Mutating a nanobody against a DUF1828 protein

The target was the DUF1828 domain-containing protein from Clostridiales bacterium 43-6.

Target sequence: MDMRISKINNDDGSIELYFEGIGHWDDCELIINILVNENQCLVINENDMITDKDVFMKFKDIEFLLRHDYMLGNFLYTTNKSDFSTLEYLANNVIESIKVKFDNIQK

Starting nanobody, numbered sequentially along the chain: QVQLQESGGGLVQAGGSLRLSCAASGSVSDSFRVTWYRQAPGKQREWVATMDERGKIKYASSVEGRFTLSRDNAKNTVYLQMNSLKPEDTAVYYCNLYFIGFDYWGQGTQVTVSS

Predicted structure:
Amino acid sequence: MDMRISKINNDDGSIELYFEGIGHWDDCELIINILVNENQCLVINENDMITDKDVFMKFKDIEFLLRHDYMLGNFLYTTNKSDFSTLEYLANNVIESIKVKFDNIQK
Amino acid sequence: QVQLQESGGGLVQAGGSLRLSCAASGSVSDSFRVTWYRQAPGKQREWVATMDERGKIKYASSVEGRFTLSRDNAKNTVYLQMNSLKPEDTAVYYCNLYFIGFDYWGQGTQVTVSS
């Protein structure tokens, strides 16, 4: 399983962190579960659309978006570059948690 | 590897109750999406109920109000409580667990509801 985080810096100052290998719609709920239950995040609001899903989240004083895009997959989004290292920490924690869970299944 | 063990099926009178269990090996119960299906002889498999990774539960309209999903994380087991059973509920009941693109199935447990 080739799971990793890919970073994109947009010209408007926003940042996207993609969950490579876990980009399916069905995987979004697992990502939310790990952020909330293992990483002290809170869900502020959710918008489910036909092809996309927006989950507005909070970690301490930092607000960010978890988005599912039917073409691009699952990713974290923020307009604040000062929050980037924290979001990267959270994203890598999710990947590591899934890898551990996957290893437990394979044993 | 995850192994599934379904149990709790049997013969019961209409109006009675049964509790089905789906036990998974390993520590994966919180991370799995759990779905119950059923299949009567000569019919297509029918979706019954799903519990997602966040604990949100949905039921097929034919069973809503009569069936209840629950989870015991300490036992790594999901339960389907079936009340007010009808002859139409007669089927083999299958448990499915989903995790990041992988589906795991049990062998099924027979539920027979007599008049």

All structures and binding outcomes described here came from computation, not from measurement.

Round 1 introduced R33→K/E53→I/Y98→R/I100→L into the starting nanobody, which served as the template, the best design so far. Binder R33 had formed a salt bridge with target D26, E53 had rested against target E29 and L30, Y98 had hydrogen-bonded to target D27, and I100 had contacted target M1, I22, I98 and F102. Predicted affinity was essentially unchanged, and the template stayed. K33 kept the salt bridge and I53 added contact with D26, while R98 lost the hydrogen bond and L100 no longer reached M1 or I22. Gains and losses may have cancelled.

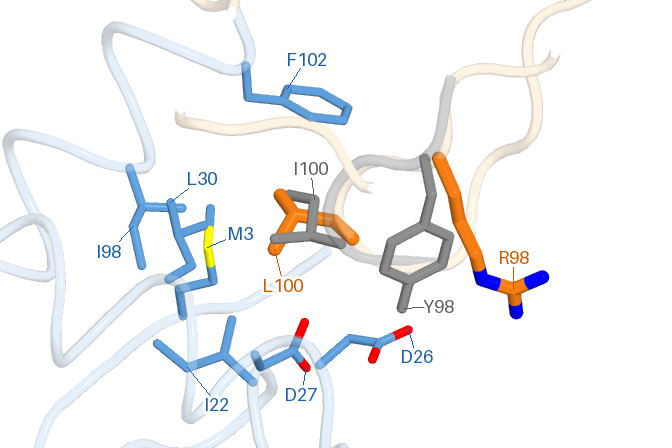
I100→L and Y98→R near target I22, D26, D27, I98 and F102, with old side chains gray, new ones orange and target residues blue. Here and below, any dashes link polar atoms that lie close in one sampled model; the description keeps to bonds found in a majority of the models.

Round 2 tested D52→Y/K56→T in CDR2. Binder D52 had sat near the like charge of target E29, and K56 had no stable partner. Predicted affinity fell sharply, and the variant could not be placed reliably on the target. Removing a repulsion was not enough here; perhaps the bulky tyrosine crowded the loop, though the threonine could also have contributed.

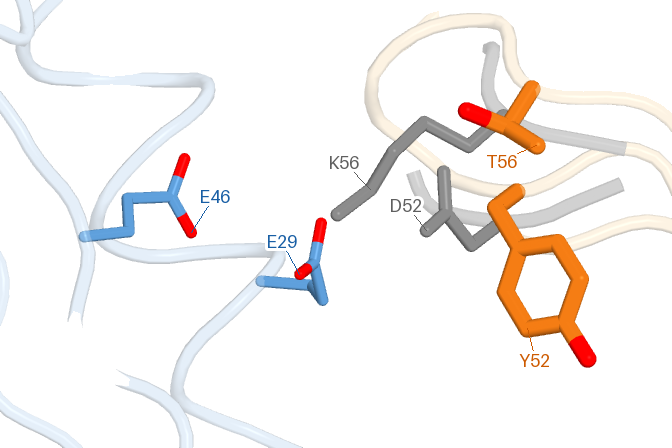
D52→Y and K56→T with target E29 and E46.

Round 3 made the single mutation F102→L in CDR3, where the binder's ring had lain against target M1 and the target's own F102. The modelled interface deteriorated, leaving no dependable binding geometry. Leucine is hydrophobic but lacks a flat aromatic face, which this contact may need.

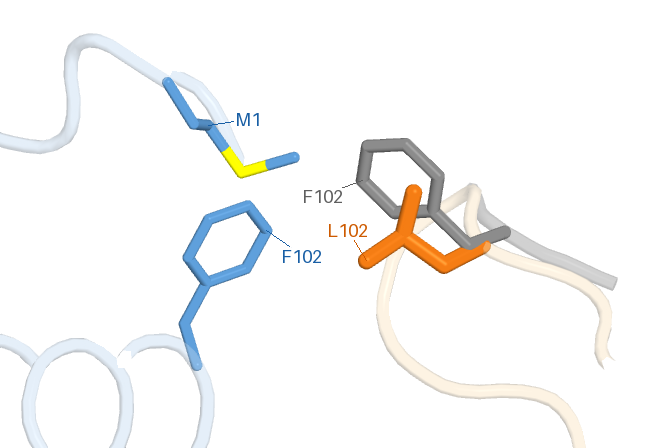
Binder F102→L beside target M1 and F102.

Round 4 combined S31→A/F32→Y/R54→S/K56→P. Binder S31 had touched target K101 and F32 target I105, while R54 had formed salt bridges with target E29 and E46; K56 had no lasting contact. A large decrease in predicted affinity followed, with the binding mode left uncertain. Serine cannot replace arginine's long, charged reach, a plausible cause, although the other mutations were not tested separately.

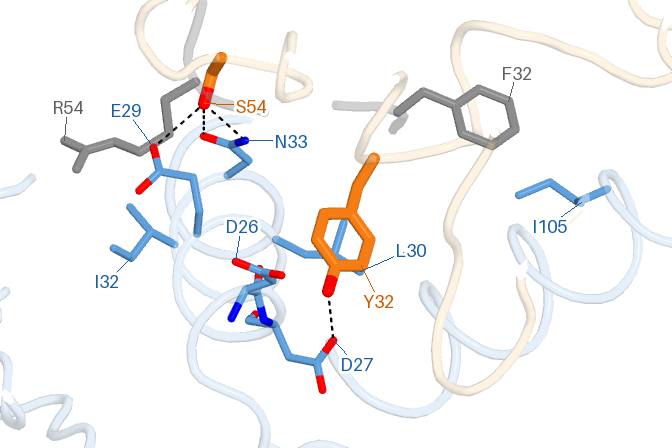
R54→S and F32→Y with target E29, L30, I32, N33 and I105.

Round 5 returned to the binder ring that contacted target M1 and F102, this time with F102→W. Predicted affinity decreased. Tryptophan still met target F102 but no longer M1. Together with the leucine result, this suggested that shape mattered, with a single six-membered ring fitting better than a branched chain or fused rings.

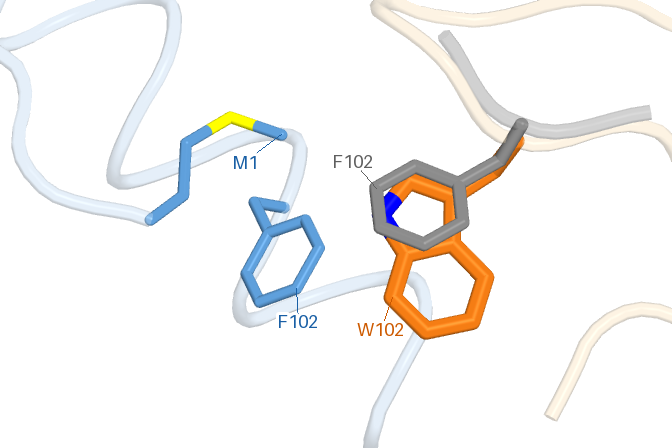
Binder F102→W beside target M1 and F102.

Round 6 tried F99→Q. This CDR3 phenylalanine had nestled among target L30, I98, K101, F102 and I105. The modelled interface deteriorated severely, and no convincing complex emerged. Because the mutation stood alone, the loss belonged to this position: a polar amide probably could neither fill the largely hydrophobic patch nor repay the cost of shedding its water.

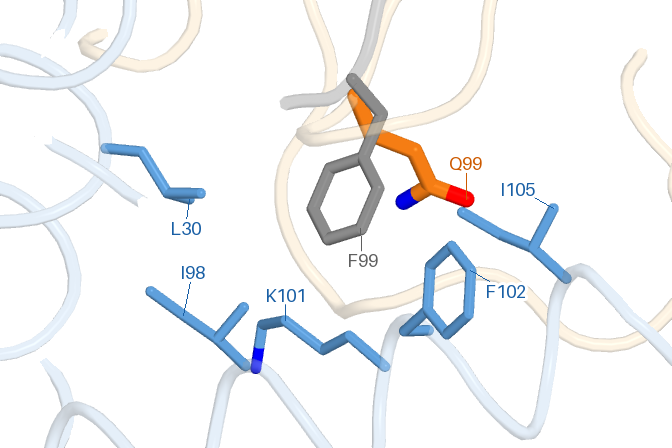
F99→Q, overlaid on the template's pose, among target L30, I98, K101, F102 and I105.

Round 7 brought together F32→I/R54→Y/I100→M/Y104→M. Binder F32 and Y104 had both leaned on target I105, R54 had paired with target E29 and E46, and I100 had occupied the patch around target I22, I98 and F102. Predicted affinity dropped steeply, and the nanobody's position became unclear. The mutations removed a positive charge and reshaped several hydrophobic contacts at once, so no single cause could be assigned.

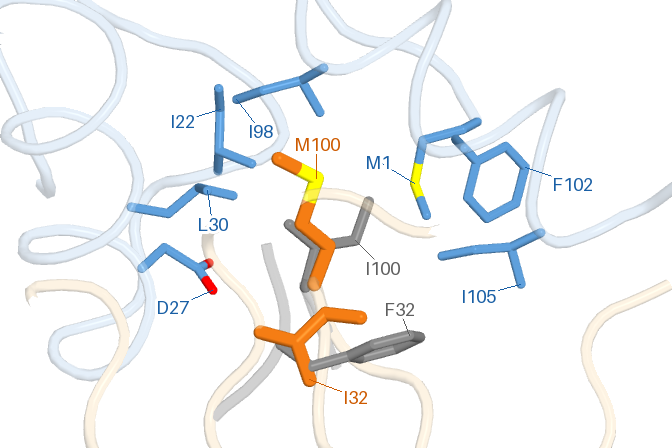
I100→M and F32→I, overlaid on the template's pose, near target M1, I22, I98, F102 and I105.

Round 8 changed only F32→L, at the CDR1 residue resting on target I105. Predicted affinity increased, and this variant became the template. Leucine kept the I105 contact, while neighbouring S31 drew back from target K101. The contacts did not explain the gain; the smaller side chain may simply have let the loop settle more comfortably.

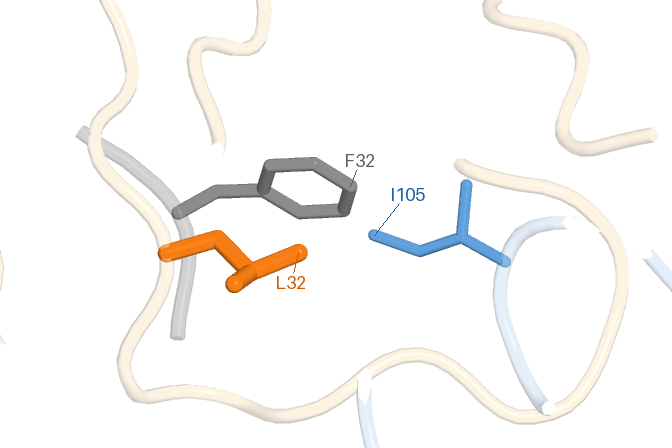
F32→L next to target I105.

Round 9 added S31→D/F102→Y. In the template, binder S31 only grazed target L30, N33 and K101, and binder F102 contacted target F102. The modelled interface improved, and both mutations were carried forward. D31 formed a salt bridge with K101 and a hydrogen bond to N33, despite lying near negatively charged target E38. Y102 preserved the six-membered ring and also reached target M1. Elsewhere, binder S29 hydrogen-bonded to K101 and V28 met target I105, though the E53 backbone lost its bond to N33. The new charge pairing was a likely contributor, but neither mutation was tested alone.

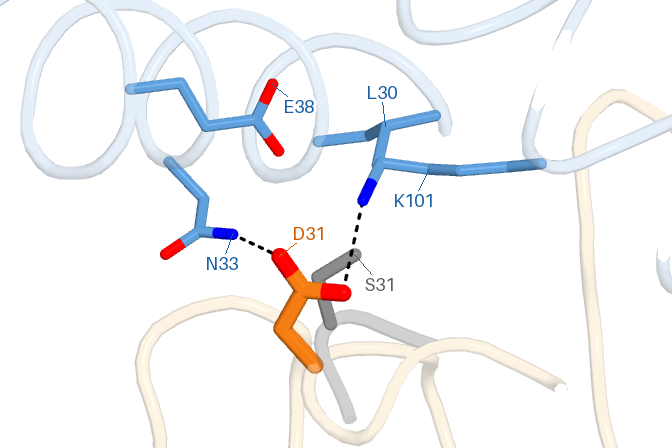
S31→D with target L30, N33, E38 and K101.

Round 10 tested L32→F/R54→P/L97→Y/F99→L. Binder L32 had contacted target I105, which L97 merely brushed; R54 had bridged target E29 and E46, and F99 had filled the patch between target L30 and I105. The result was a large decrease in predicted affinity, without a trustworthy pose. Losing the arginine's charge, constraining its loop with proline or shrinking residue 99 could each have been responsible.

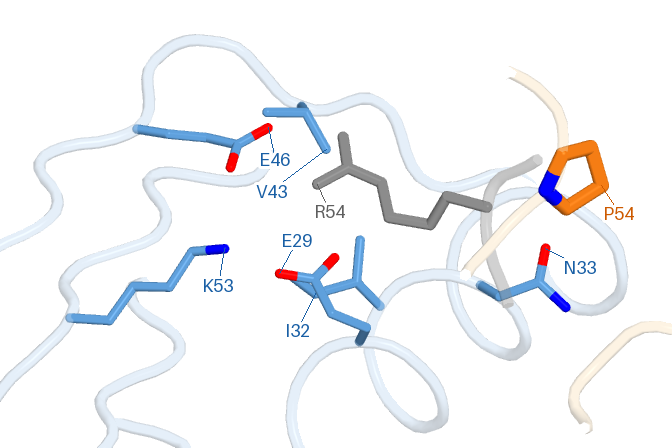
R54→P, overlaid on the template's pose, near target E29, I32, N33, E46 and K53.

Round 11 introduced S29→G/E53→S/R54→K/I100→R. Binder S29 had hydrogen-bonded to target K101, E53 had lain against target E29 and L30, R54 had held its salt bridges, and I100 had touched target M1, I98 and F102. The modelled interface deteriorated greatly, and its geometry was unresolved. Lysine retained the charge at 54, but arginine at 100 put a charge against hydrophobic residues, which may have been costly. Whether lysine alone could serve at 54 remained unknown.

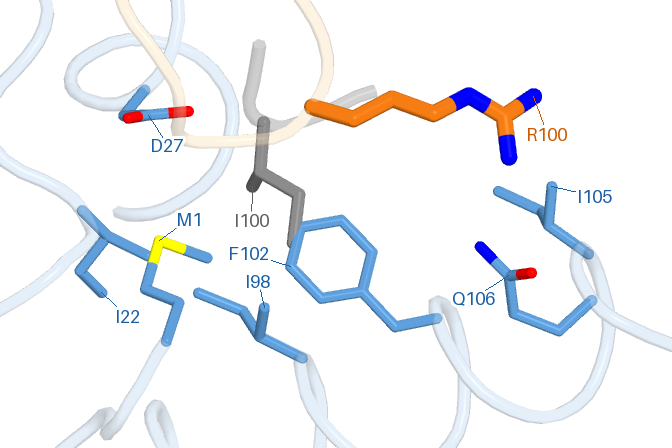
I100→R near target M1, I22, D27, I98, F102 and I105.

Round 12 paired L32→F/R33→K. Binder L32 had sat on target I105, and R33 had held target D26 through a salt bridge and a hydrogen bond to its backbone. Predicted affinity decreased substantially. F32 still touched I105, but K33 lay against D26 without either polar interaction, and binder S29 lost hold of target K101. Reversing the gain of round 8 while weakening the grip on D26 probably explained the drop.

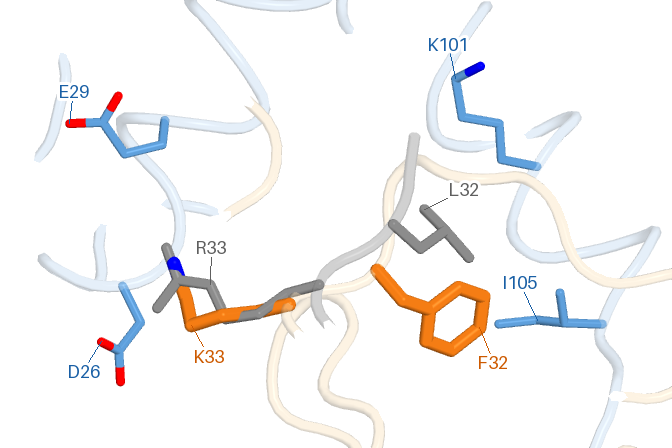
R33→K and L32→F with target D26, E29, K101 and I105.

Round 13 examined E53→I by itself, replacing the binder glutamate that lay against target E29 and L30. Predicted affinity went down. Isoleucine added contact with target D26, and its backbone bonded to target N33. Binder S27 also engaged target N104, but framework residues Q1 and V2 lost their backbone hydrogen bonds to target K107 and I105. The nanobody may have shifted, trading distant contacts for local ones.

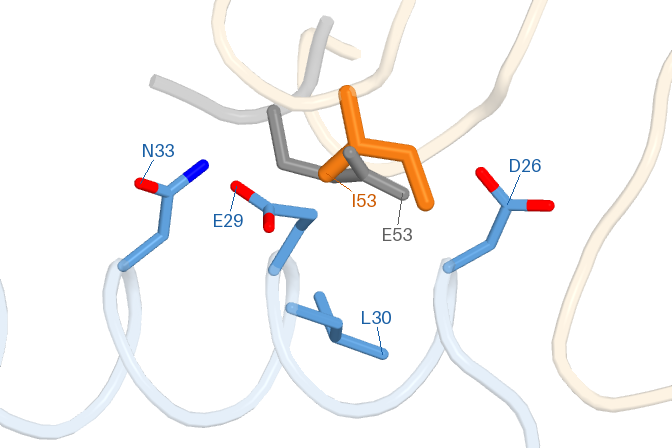
E53→I with target D26, E29, L30 and N33.

Round 14 tried S29→E/D52→E/R54→G/Y98→V. Binder S29 had bonded to target K101, D52 had been close to target E29, R54 had paired with target E29 and E46, and Y98 had contacted target D26 and D27. Predicted affinity fell a long way, and no reliable arrangement was found. Deleting the arginine side chain while lengthening the acid at 52 probably suited this acidic surface poorly, and valine could not supply tyrosine's hydrogen bond.

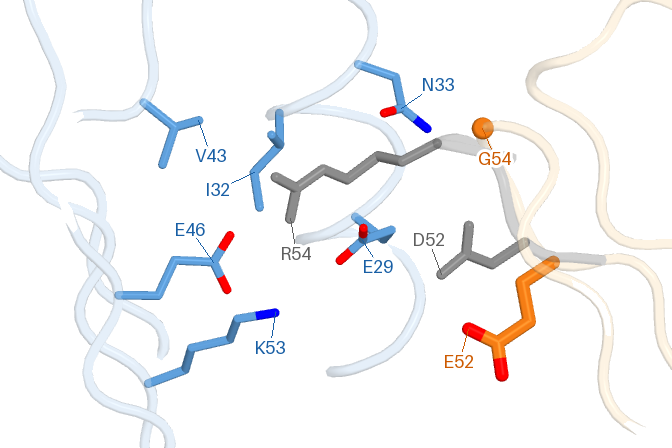
R54→G and D52→E near target E29, I32, N33, E46 and K53.

Round 15 combined R33→K/V34→I/D52→A/E53→I. Binder R33 had bound target D26, V34 had no steady partner, D52 had faced the like charge of target E29, and E53 had touched E29 and L30. The modelled interface improved, and the whole set entered the template. K33 kept the salt bridge, I53 covered D26, E29 and L30, and neither I34 nor A52 held a lasting contact. Binder D30 gained hydrogen bonds to target N33. Removing acids beside an acidic surface plausibly helped, but E53→I alone had lowered predicted affinity, so the benefit appeared to depend on context. The Q1 and V2 backbone bonds vanished here too, so their loss could not fully explain round 13.

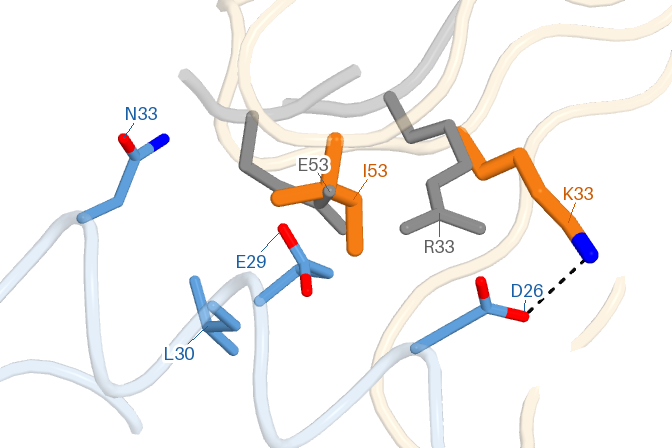
E53→I and R33→K with target D26, E29, L30 and N33.

Round 16 made G26→Q in CDR1, where the binder's glycine had only skimmed target N104, I105 and K107. Predicted affinity rose, and the mutation was kept. Glutamine hydrogen-bonded to the backbone of N104 and I105 and lay against I105. The Q1 and V2 backbone bonds returned, although binder L32 left I105. Backbone groups at the end of a helix often lack partners, and the amide probably satisfied them.

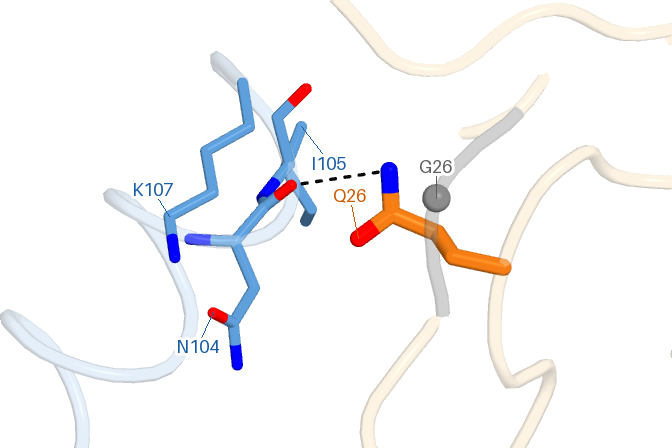
G26→Q with target N104, I105 and K107.

This was the best design overall, with a confidently modelled interface and a predicted affinity far above that of the start. It carried G26→Q/S31→D/F32→L/R33→K/V34→I/D52→A/E53→I/F102→Y.

Final nanobody: QVQLQESGGGLVQAGGSLRLSCAASQSVSDDLKITWYRQAPGKQREWVATMAIRGKIKYASSVEGRFTLSRDNAKNTVYLQMNSLKPEDTAVYYCNLYFIGYDYWGQGTQVTVSS

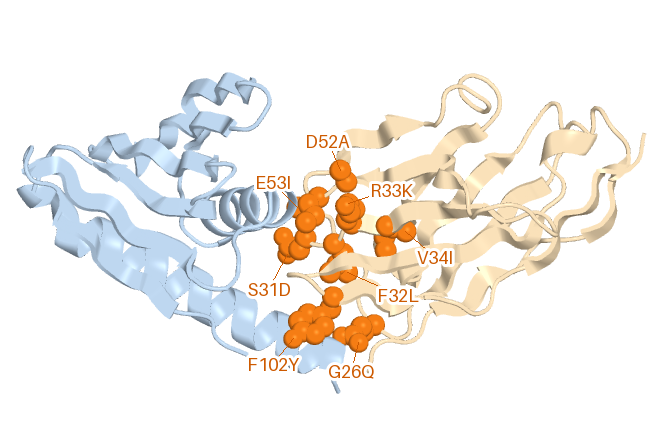
The final complex, with the target pale blue, the binder pale orange and side chains that differ from the start as orange spheres.

For this target, the predictions favored a hydrophobic CDR3 against the patch formed by target I22, L30, I98, F102 and I105. That meant phenylalanine at binder position 99, a nonpolar residue such as isoleucine at 100, and phenylalanine or tyrosine at 102. Glutamine at 99, and leucine or tryptophan at 102, each lowered predicted affinity.

On the acidic side, the models favored a positive residue at binder 33 for target D26 and arginine at 54 for target E29 and E46, with Y98 bonding to target D27. Every variant that replaced R54 fared much worse in the predictions, though all carried other mutations. Alanine at 52 and isoleucine at 53 were favored only as part of a combination.

In CDR1, the predictions preferred leucine to phenylalanine at 32 and glutamine to glycine at 26, where it reached the backbone at the end of the target's helix. They also supported aspartate at 31, facing target K101 and N33, when introduced with Y102. The changes they suggested avoiding were polar or charged groups in the hydrophobic patch and loss of positive charge beside the acidic one.